# Tuning a minibinder against a flagellar biosynthesis protein

The binder covered an exposed strand edge, a neighbouring hydrophobic patch, and the loops and helices around them. This surface belonged to a TIGR02530 family flagellar biosynthesis protein from Sporolactobacillaceae.

Target sequence: MFAQALAAQAGTPLKISKHAQARIAERDIEIKPEQWRAIYEKLNEAKAMGIREPLVLTKDKAIVVSAKNDTVITVMNRSEAKTHIFSNIDGAILLDD

Starting binder, 63 residues: MFWIQVGDYWIDVEKMIDKPIETFSNLSPEQLDLLLEFIDIMADNQDDDPLRAFKYIVERLKQ

Backbone model:
Amino acid sequence: MFAQALAAQAGTPLKISKHAQARIAERDIEIKPEQWRAIYEKLNEAKAMGIREPLVLTKDKAIVVSAKNDTVITVMNRSEAKTHIFSNIDGAILLDD
Amino acid sequence: MFWIQVGDYWIDVEKMIDKPIETFSNLSPEQLDLLLEFIDIMADNQDDDPLRAFKYIVERLKQ
């Protein structure tokens, strides 16, 4: 699984942390190029709002992104997100797939 | 300050109590369900009066 290459192929400078890459590979998570583009576009809007670390929710995934670093910090399925403790989230981006 | 992006809107959770209902009336049922699920996730993570008030408003709009 080459998540970093897919984000680059979508034409975004969005980086994928080593932790997030491992989770995507281990859980066989698929994030499509159009989803990467949407995440980056909304991340840029979030920056203008002063948001530092938004939680992105899609139909089936939860993704934490650093706005300062343009970096995906972690990725998980929505079922895992229901029991996960998010400590630094200061905004949300809700995408309907 | 906590913002939620959904559909074409950025929603300021802290100010939403007084915000126009028009924003929520433009959201699809699927978008409203996403919003409620996010609120439930955050309610389990922190005790936040603005989020509880916001949930109440969204639930009323779904009726």
């Amino acid at each position: 699984m080459f998540a970093q290459a897919l984000a680059a192929q979508a034409g975004t400078p969005l980086k994928i942390s080593k932790h997030a890459q491992a989770r995507i590979a281990e859980r066989d998570i698929e994030i499509k190029p159009e989803q990467w583009r949407a995440i980056y576009e909304k991340l840029n809007e979030a920056k203008a709002m002063g948001i530092r670390e938004p939680l992105v929710l899609t139909k089936d995934k939860a993704i934490v992104v650093s706005a300062k670093n343009d970096t995906v910090i972690t990725v998980m399925n929505r079922s895992e997100a229901k029991t996960h403790i998010f400590s630094n989230i200061d905004g949300a981006i809700l995408l309907d797939d | 300050m906590f913002w939620i992006q959904v559909g074409d809107y950025w929603i300021d959770v802290e100010k939403m109590i007084d915000k126009p209902i028009e924003t929520f009336s433009n959201l699809s049922p699927e978008q409203l369900d996403l919003l409620l699920e996010f609120i439930d996730i955050m309610a389990d993570n922190q005790d936040d009066d603005p989020l509880r008030a916001f949930k109440y408003i969204v639930e009323r709009l779904k009726q």

The binder's first strand paired with the backbone of target Ala92 and Leu94, while its third helix lay across target Leu55, Leu57 and Phe86. All structures and binding outcomes here were predicted from models, not measured. Each mutant was built from, and compared with, the best binder so far, called the template.

## 1. Phe2 to Glu

The predicted verdict on Phe2 to Glu was greatly impaired binding. The binder's loop phenylalanine had rested against target Ile89, Asp90 and Gly91, but the mutant could not be placed reliably. A negative charge beside Asp90 may have been repelled.

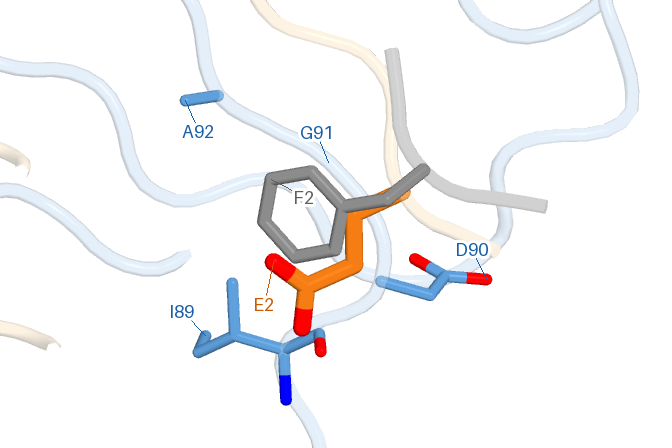
Phe2 to Glu near target Ile89, Asp90 and Gly91, with the old side chain gray, the new one orange and target residues blue. Each close-up shows one of several predicted models, with close polar atoms joined by dashes; the text follows the consensus of the predictions, so the two can differ.

## 2. Leu35 to Glu and Glu37 to Phe

This double mutant showed poorer predicted binding and no dependable bound arrangement. In the template's third helix, Leu35 had touched target Leu94, and Glu37 had formed a salt bridge with target Arg78. Either putting charge beside a leucine or removing the ion pair could have been responsible.

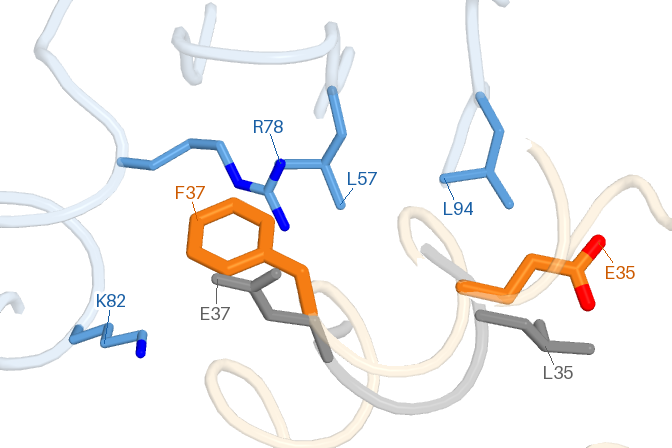
Leu35 to Glu and Glu37 to Phe, with target Leu57, Arg78, Lys82 and Leu94.

## 3. Leu34 to Val and Asn45 to Thr

With these mutations, predicted affinity sank far below the template's. Binder Leu34 had contacted target Leu94 and Asp96, while Asn45 had hydrogen-bonded to the target backbone at His84 and Phe86. No convincing complex emerged. Both replacements branch near the backbone, which may have shortened their reach or strained the helix.

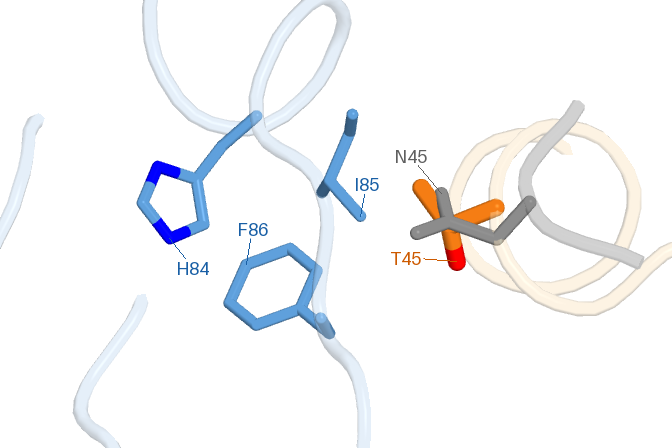
Asn45 to Thr beside target His84, Ile85 and Phe86.

## 4. Phe2 to Tyr and Asn45 to Gln

Together, these mutations made little difference to predicted binding. Binder Gln45 kept both hydrogen bonds to the target backbone, suggesting that a longer amide could do the same job. Tyr2 leaned on target Asp90.

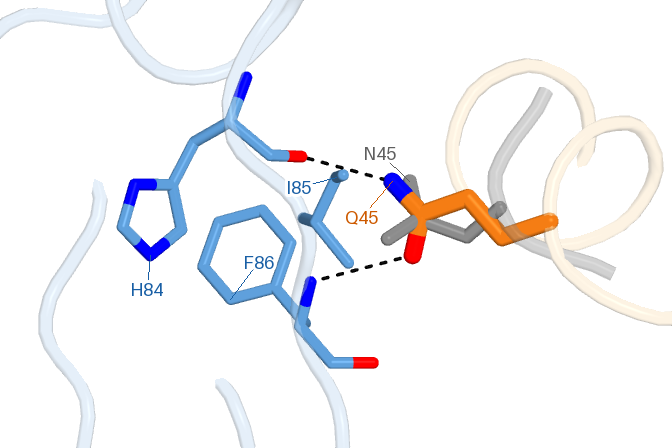
Asn45 to Gln beside target His84, Ile85 and Phe86.

## 5. Asn45 to Ile

With Asn45 to Ile, modelled recognition of the target was far poorer than in the template, and the binder's placement became uncertain. An isoleucine side chain cannot hydrogen-bond to target His84 or Phe86. Set against the tolerated glutamine, this single mutation suggested that the amide mattered, although branching may also have hurt.

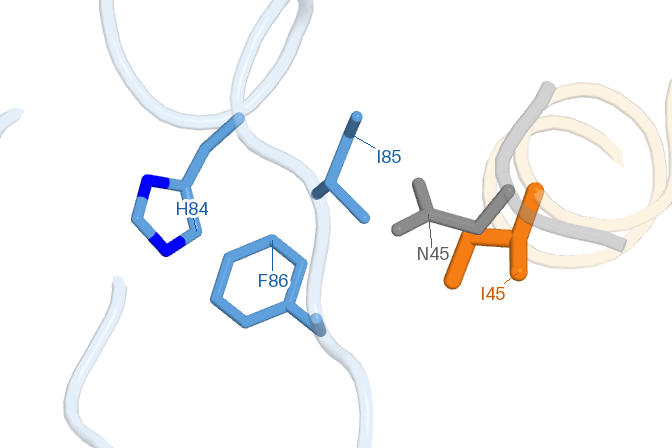
Asn45 to Ile, overlaid on the template's pose, near target His84, Ile85 and Phe86.

## 6. Phe2 to Tyr

In terms of predicted binding, Phe2 to Tyr alone was neither a gain nor a loss. The tyrosine only grazed target Ile89 and Asp90, so close packing here appeared dispensable. That pointed toward charge as the trouble with glutamate.

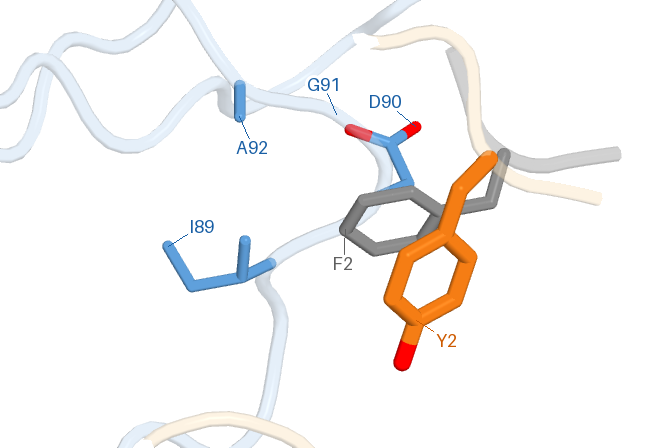
Phe2 to Tyr near target Ile89, Asp90 and Gly91.

## 7. Phe2 to Ser and Asn45 to Met

The computed verdict on this pair was a severely impaired binder, with no trustworthy pose. Serine removed the ring beside target Ile89, and methionine removed the amide that had bonded to target His84 and Phe86. The amide loss echoed earlier results, but serine's share could not be separated.

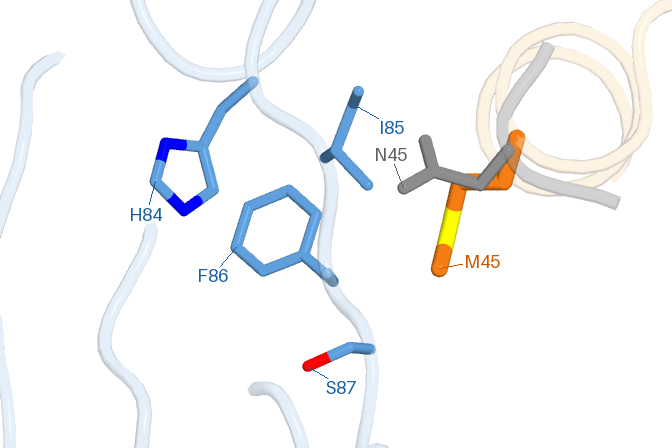
Asn45 to Met, overlaid on the template's pose, near target His84 through Ser87.

## 8. Gln5 to Tyr

The Gln5 to Tyr mutant showed better predicted binding and became the template. Tyrosine preserved the strand pairing and the packing against target Lys42 and Ile93, while adding a hydrogen bond to Lys42 and contact with target Leu95. A broad ring with a polar tip probably suited this mixed surface. Elsewhere, binder Trp10 reached target Ile93, and binder Asn45 lost its bond to target His84.

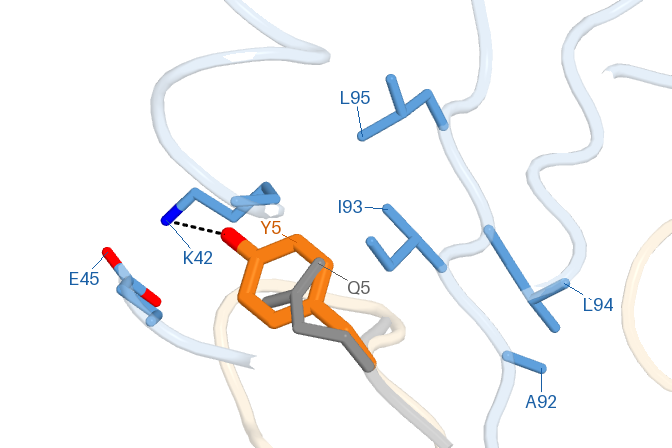
Gln5 to Tyr among target Lys42, Ile93 and Leu95.

## 9. Phe2 to Tyr and Ser28 to Gly

This mutant's predicted affinity stayed about level with the template's. Tyr2 again lay against target Asp90. Binder Ser28, in a loop, had only brushed target Asp96, so glycine apparently gave up little.

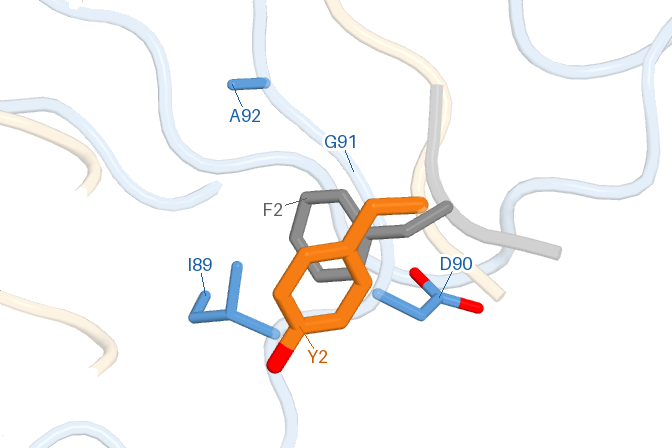
Phe2 to Tyr beside target Ile89 through Ala92.

## 10. Tyr5 to Glu and Phe38 to Thr

These mutations were predicted to impair binding greatly, leaving no reliable complex. Binder Tyr5 had engaged target Lys42, Ile93 and Leu95, and Phe38 had covered target Leu55, Ala92 and Leu94. Losing both rings probably stripped away much hydrophobic packing, though neither could be blamed alone.

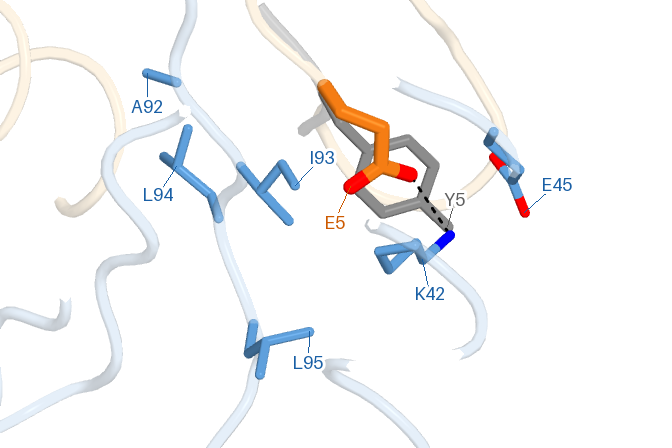
Tyr5 to Glu among target Lys42, Glu45, Ile93 and Leu95.

## 11. Trp3 to Lys

With Trp3 to Lys, predicted recognition roughly equalled the template's. Lysine retained the backbone hydrogen bond to target Ala92 and the contact with target Met49. Its long hydrocarbon stem plausibly stood in for the ring.

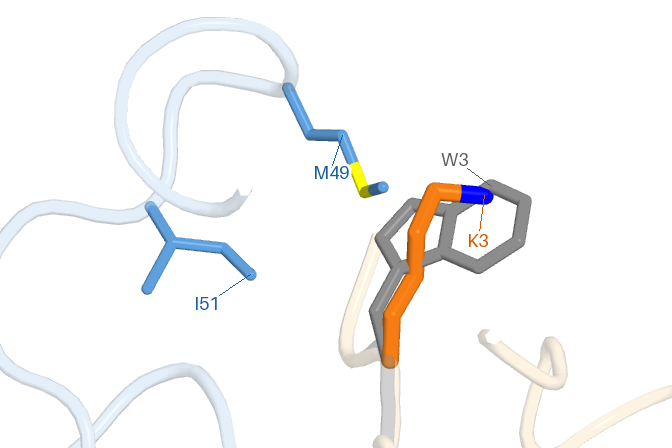
Trp3 to Lys near target Met49 and Ile51.

## 12. Phe2 to Tyr and Leu34 to Gln

For predicted binding, this pair was a step backward. Binder Leu34 had nestled against target Leu57, Leu94 and Asp96, whereas glutamine made only glancing contacts. Binder Gln31 also lost its hydrogen bond to Asp96. Because Tyr2 had been tolerated before, the polar residue at position 34 was the likelier cause.

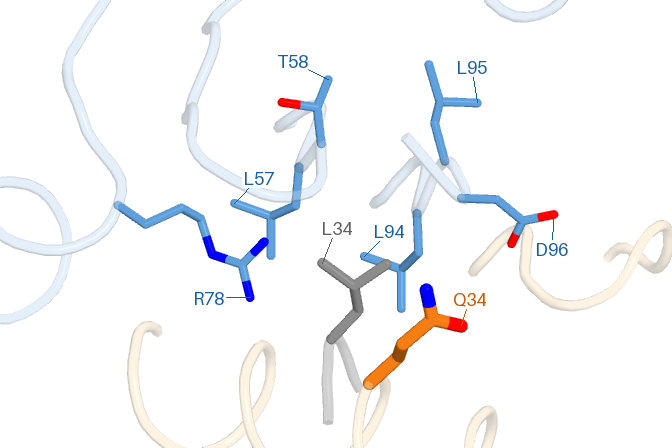
Leu34 to Gln near target Leu57, Leu94, Leu95 and Asp96.

## 13. Ile4 to Leu

The predicted verdict on Ile4 to Leu was an equivalent binder. Both side chains contacted target Ala92 and Leu94, suggesting that this strand position accepted either shape of a similarly sized hydrocarbon.

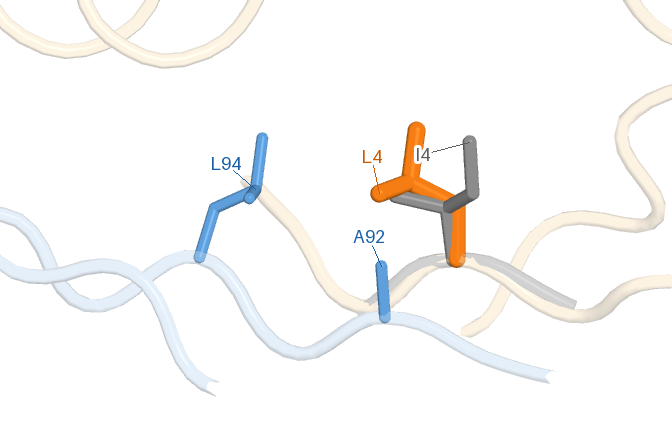
Ile4 to Leu against target Ala92 and Leu94.

## 14. Leu34 to Met and Leu35 to Val

This mutant showed essentially unchanged predicted binding. Both new side chains still touched target Leu94, and Met34 traded contact with target Leu57 for Leu95. Unlike the earlier glutamine and glutamate, they kept this helix face nonpolar, which probably explained the tolerance.

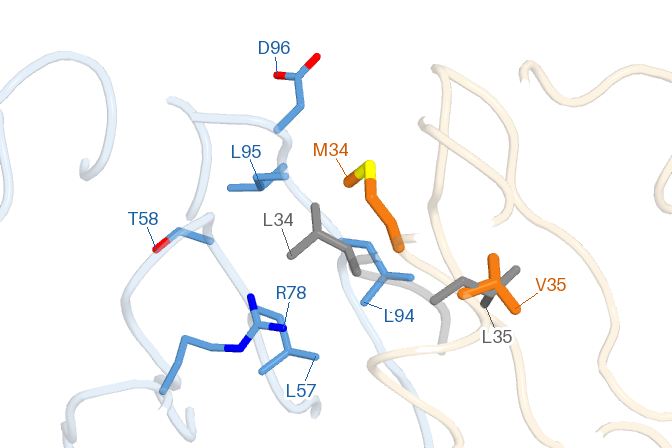
Leu34 to Met and Leu35 to Val near target Leu57, Leu94 and Leu95.

## 15. Phe2 to Met and Ile11 to Tyr

With these mutations, predicted affinity rose above the template's, and both were carried forward. Met2 kept only the contact with target Asp90, while binder position 11, on the second strand, had no persistent target contact before or after. Binder Phe38 gained target Ile89, but other packing was lost. The contacts did not explain the improvement.

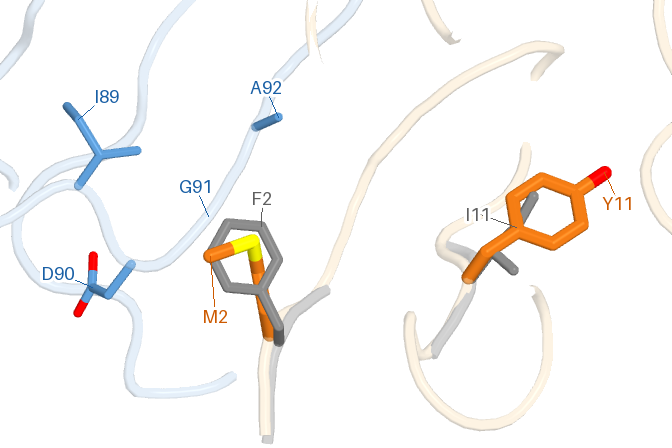
Phe2 to Met and Ile11 to Tyr, with target Ile89 through Ala92.

## 16. Asp33 to Gly and Phe38 to Asn

This pair was predicted to weaken binding sharply. Binder Asn38 touched target Leu57 and Leu94 and hydrogen-bonded to target Arg78, but lost the ring's contacts with target Leu55, Ile89 and Ala92. A small amide probably covered this hydrophobic patch poorly. Binder Asp33 had scarcely reached Arg78, yet glycine there could also have loosened the helix.

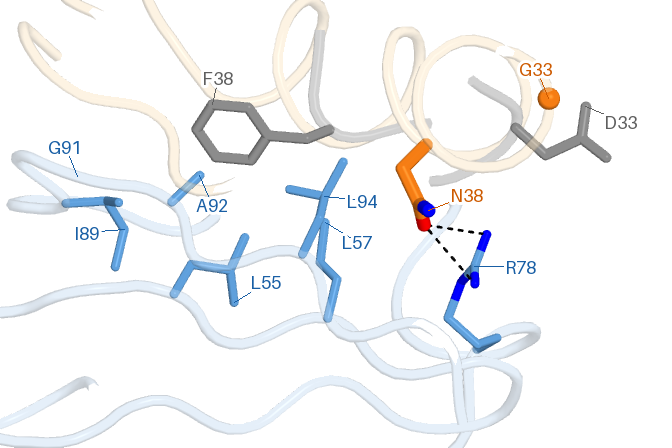
Asp33 to Gly and Phe38 to Asn, with target Leu55, Leu57, Arg78 and Leu94.

## 17. Met2 to Asn and Met42 to Tyr

In this mutant, predicted recognition improved over the template, and both mutations were kept. Binder Tyr42 contacted target Ile89, as methionine had. Asn2 only skimmed target Asp90, while binder Met1 settled onto target Ile89, Asp90 and Gly91. That rearrangement or the new ring may have helped, but neither mutation was tested alone.

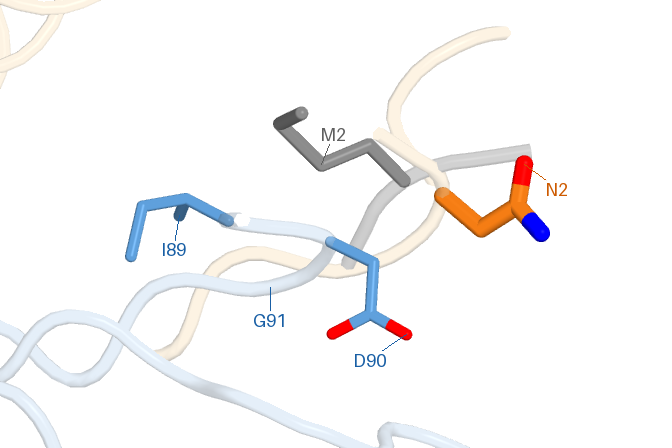
Met2 to Asn near target Ile89, Asp90 and Gly91.

## The final design and what the target favored

Mutant 17 was the best design overall, with far better predicted binding than the start. Its net mutations were Phe2 to Asn, Gln5 to Tyr, Ile11 to Tyr and Met42 to Tyr.

Final binder: MNWIYVGDYWYDVEKMIDKPIETFSNLSPEQLDLLLEFIDIYADNQDDDPLRAFKYIVERLKQ

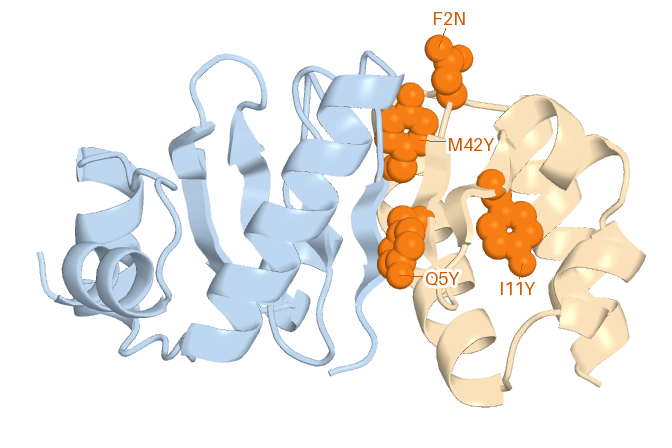
The final complex, with the target pale blue, the binder pale orange and side chains that differ from the start as orange spheres.

The predictions favored a binder strand paired with target Ala92 and Leu94, carrying an aliphatic residue at position 4 and tyrosine at 5, with either tryptophan or lysine at 3. Binder Trp10, never mutated, lay against the target's helix and hydrogen-bonded to its Glu45.

On the binder's third helix, they favored nonpolar residues at 34 and 35, phenylalanine at 38 over the hydrophobic patch, and an amide at 45 to bond with the target's loop backbone. The best design also kept the salt bridge from binder Glu37 to target Arg78.

The clearest binder choices to avoid were glutamate at the otherwise permissive position 2 and isoleucine at 45. On the less direct evidence of paired mutations, the predictions also disfavored threonine or methionine at 45 and polar side chains at 34, 35 and 38.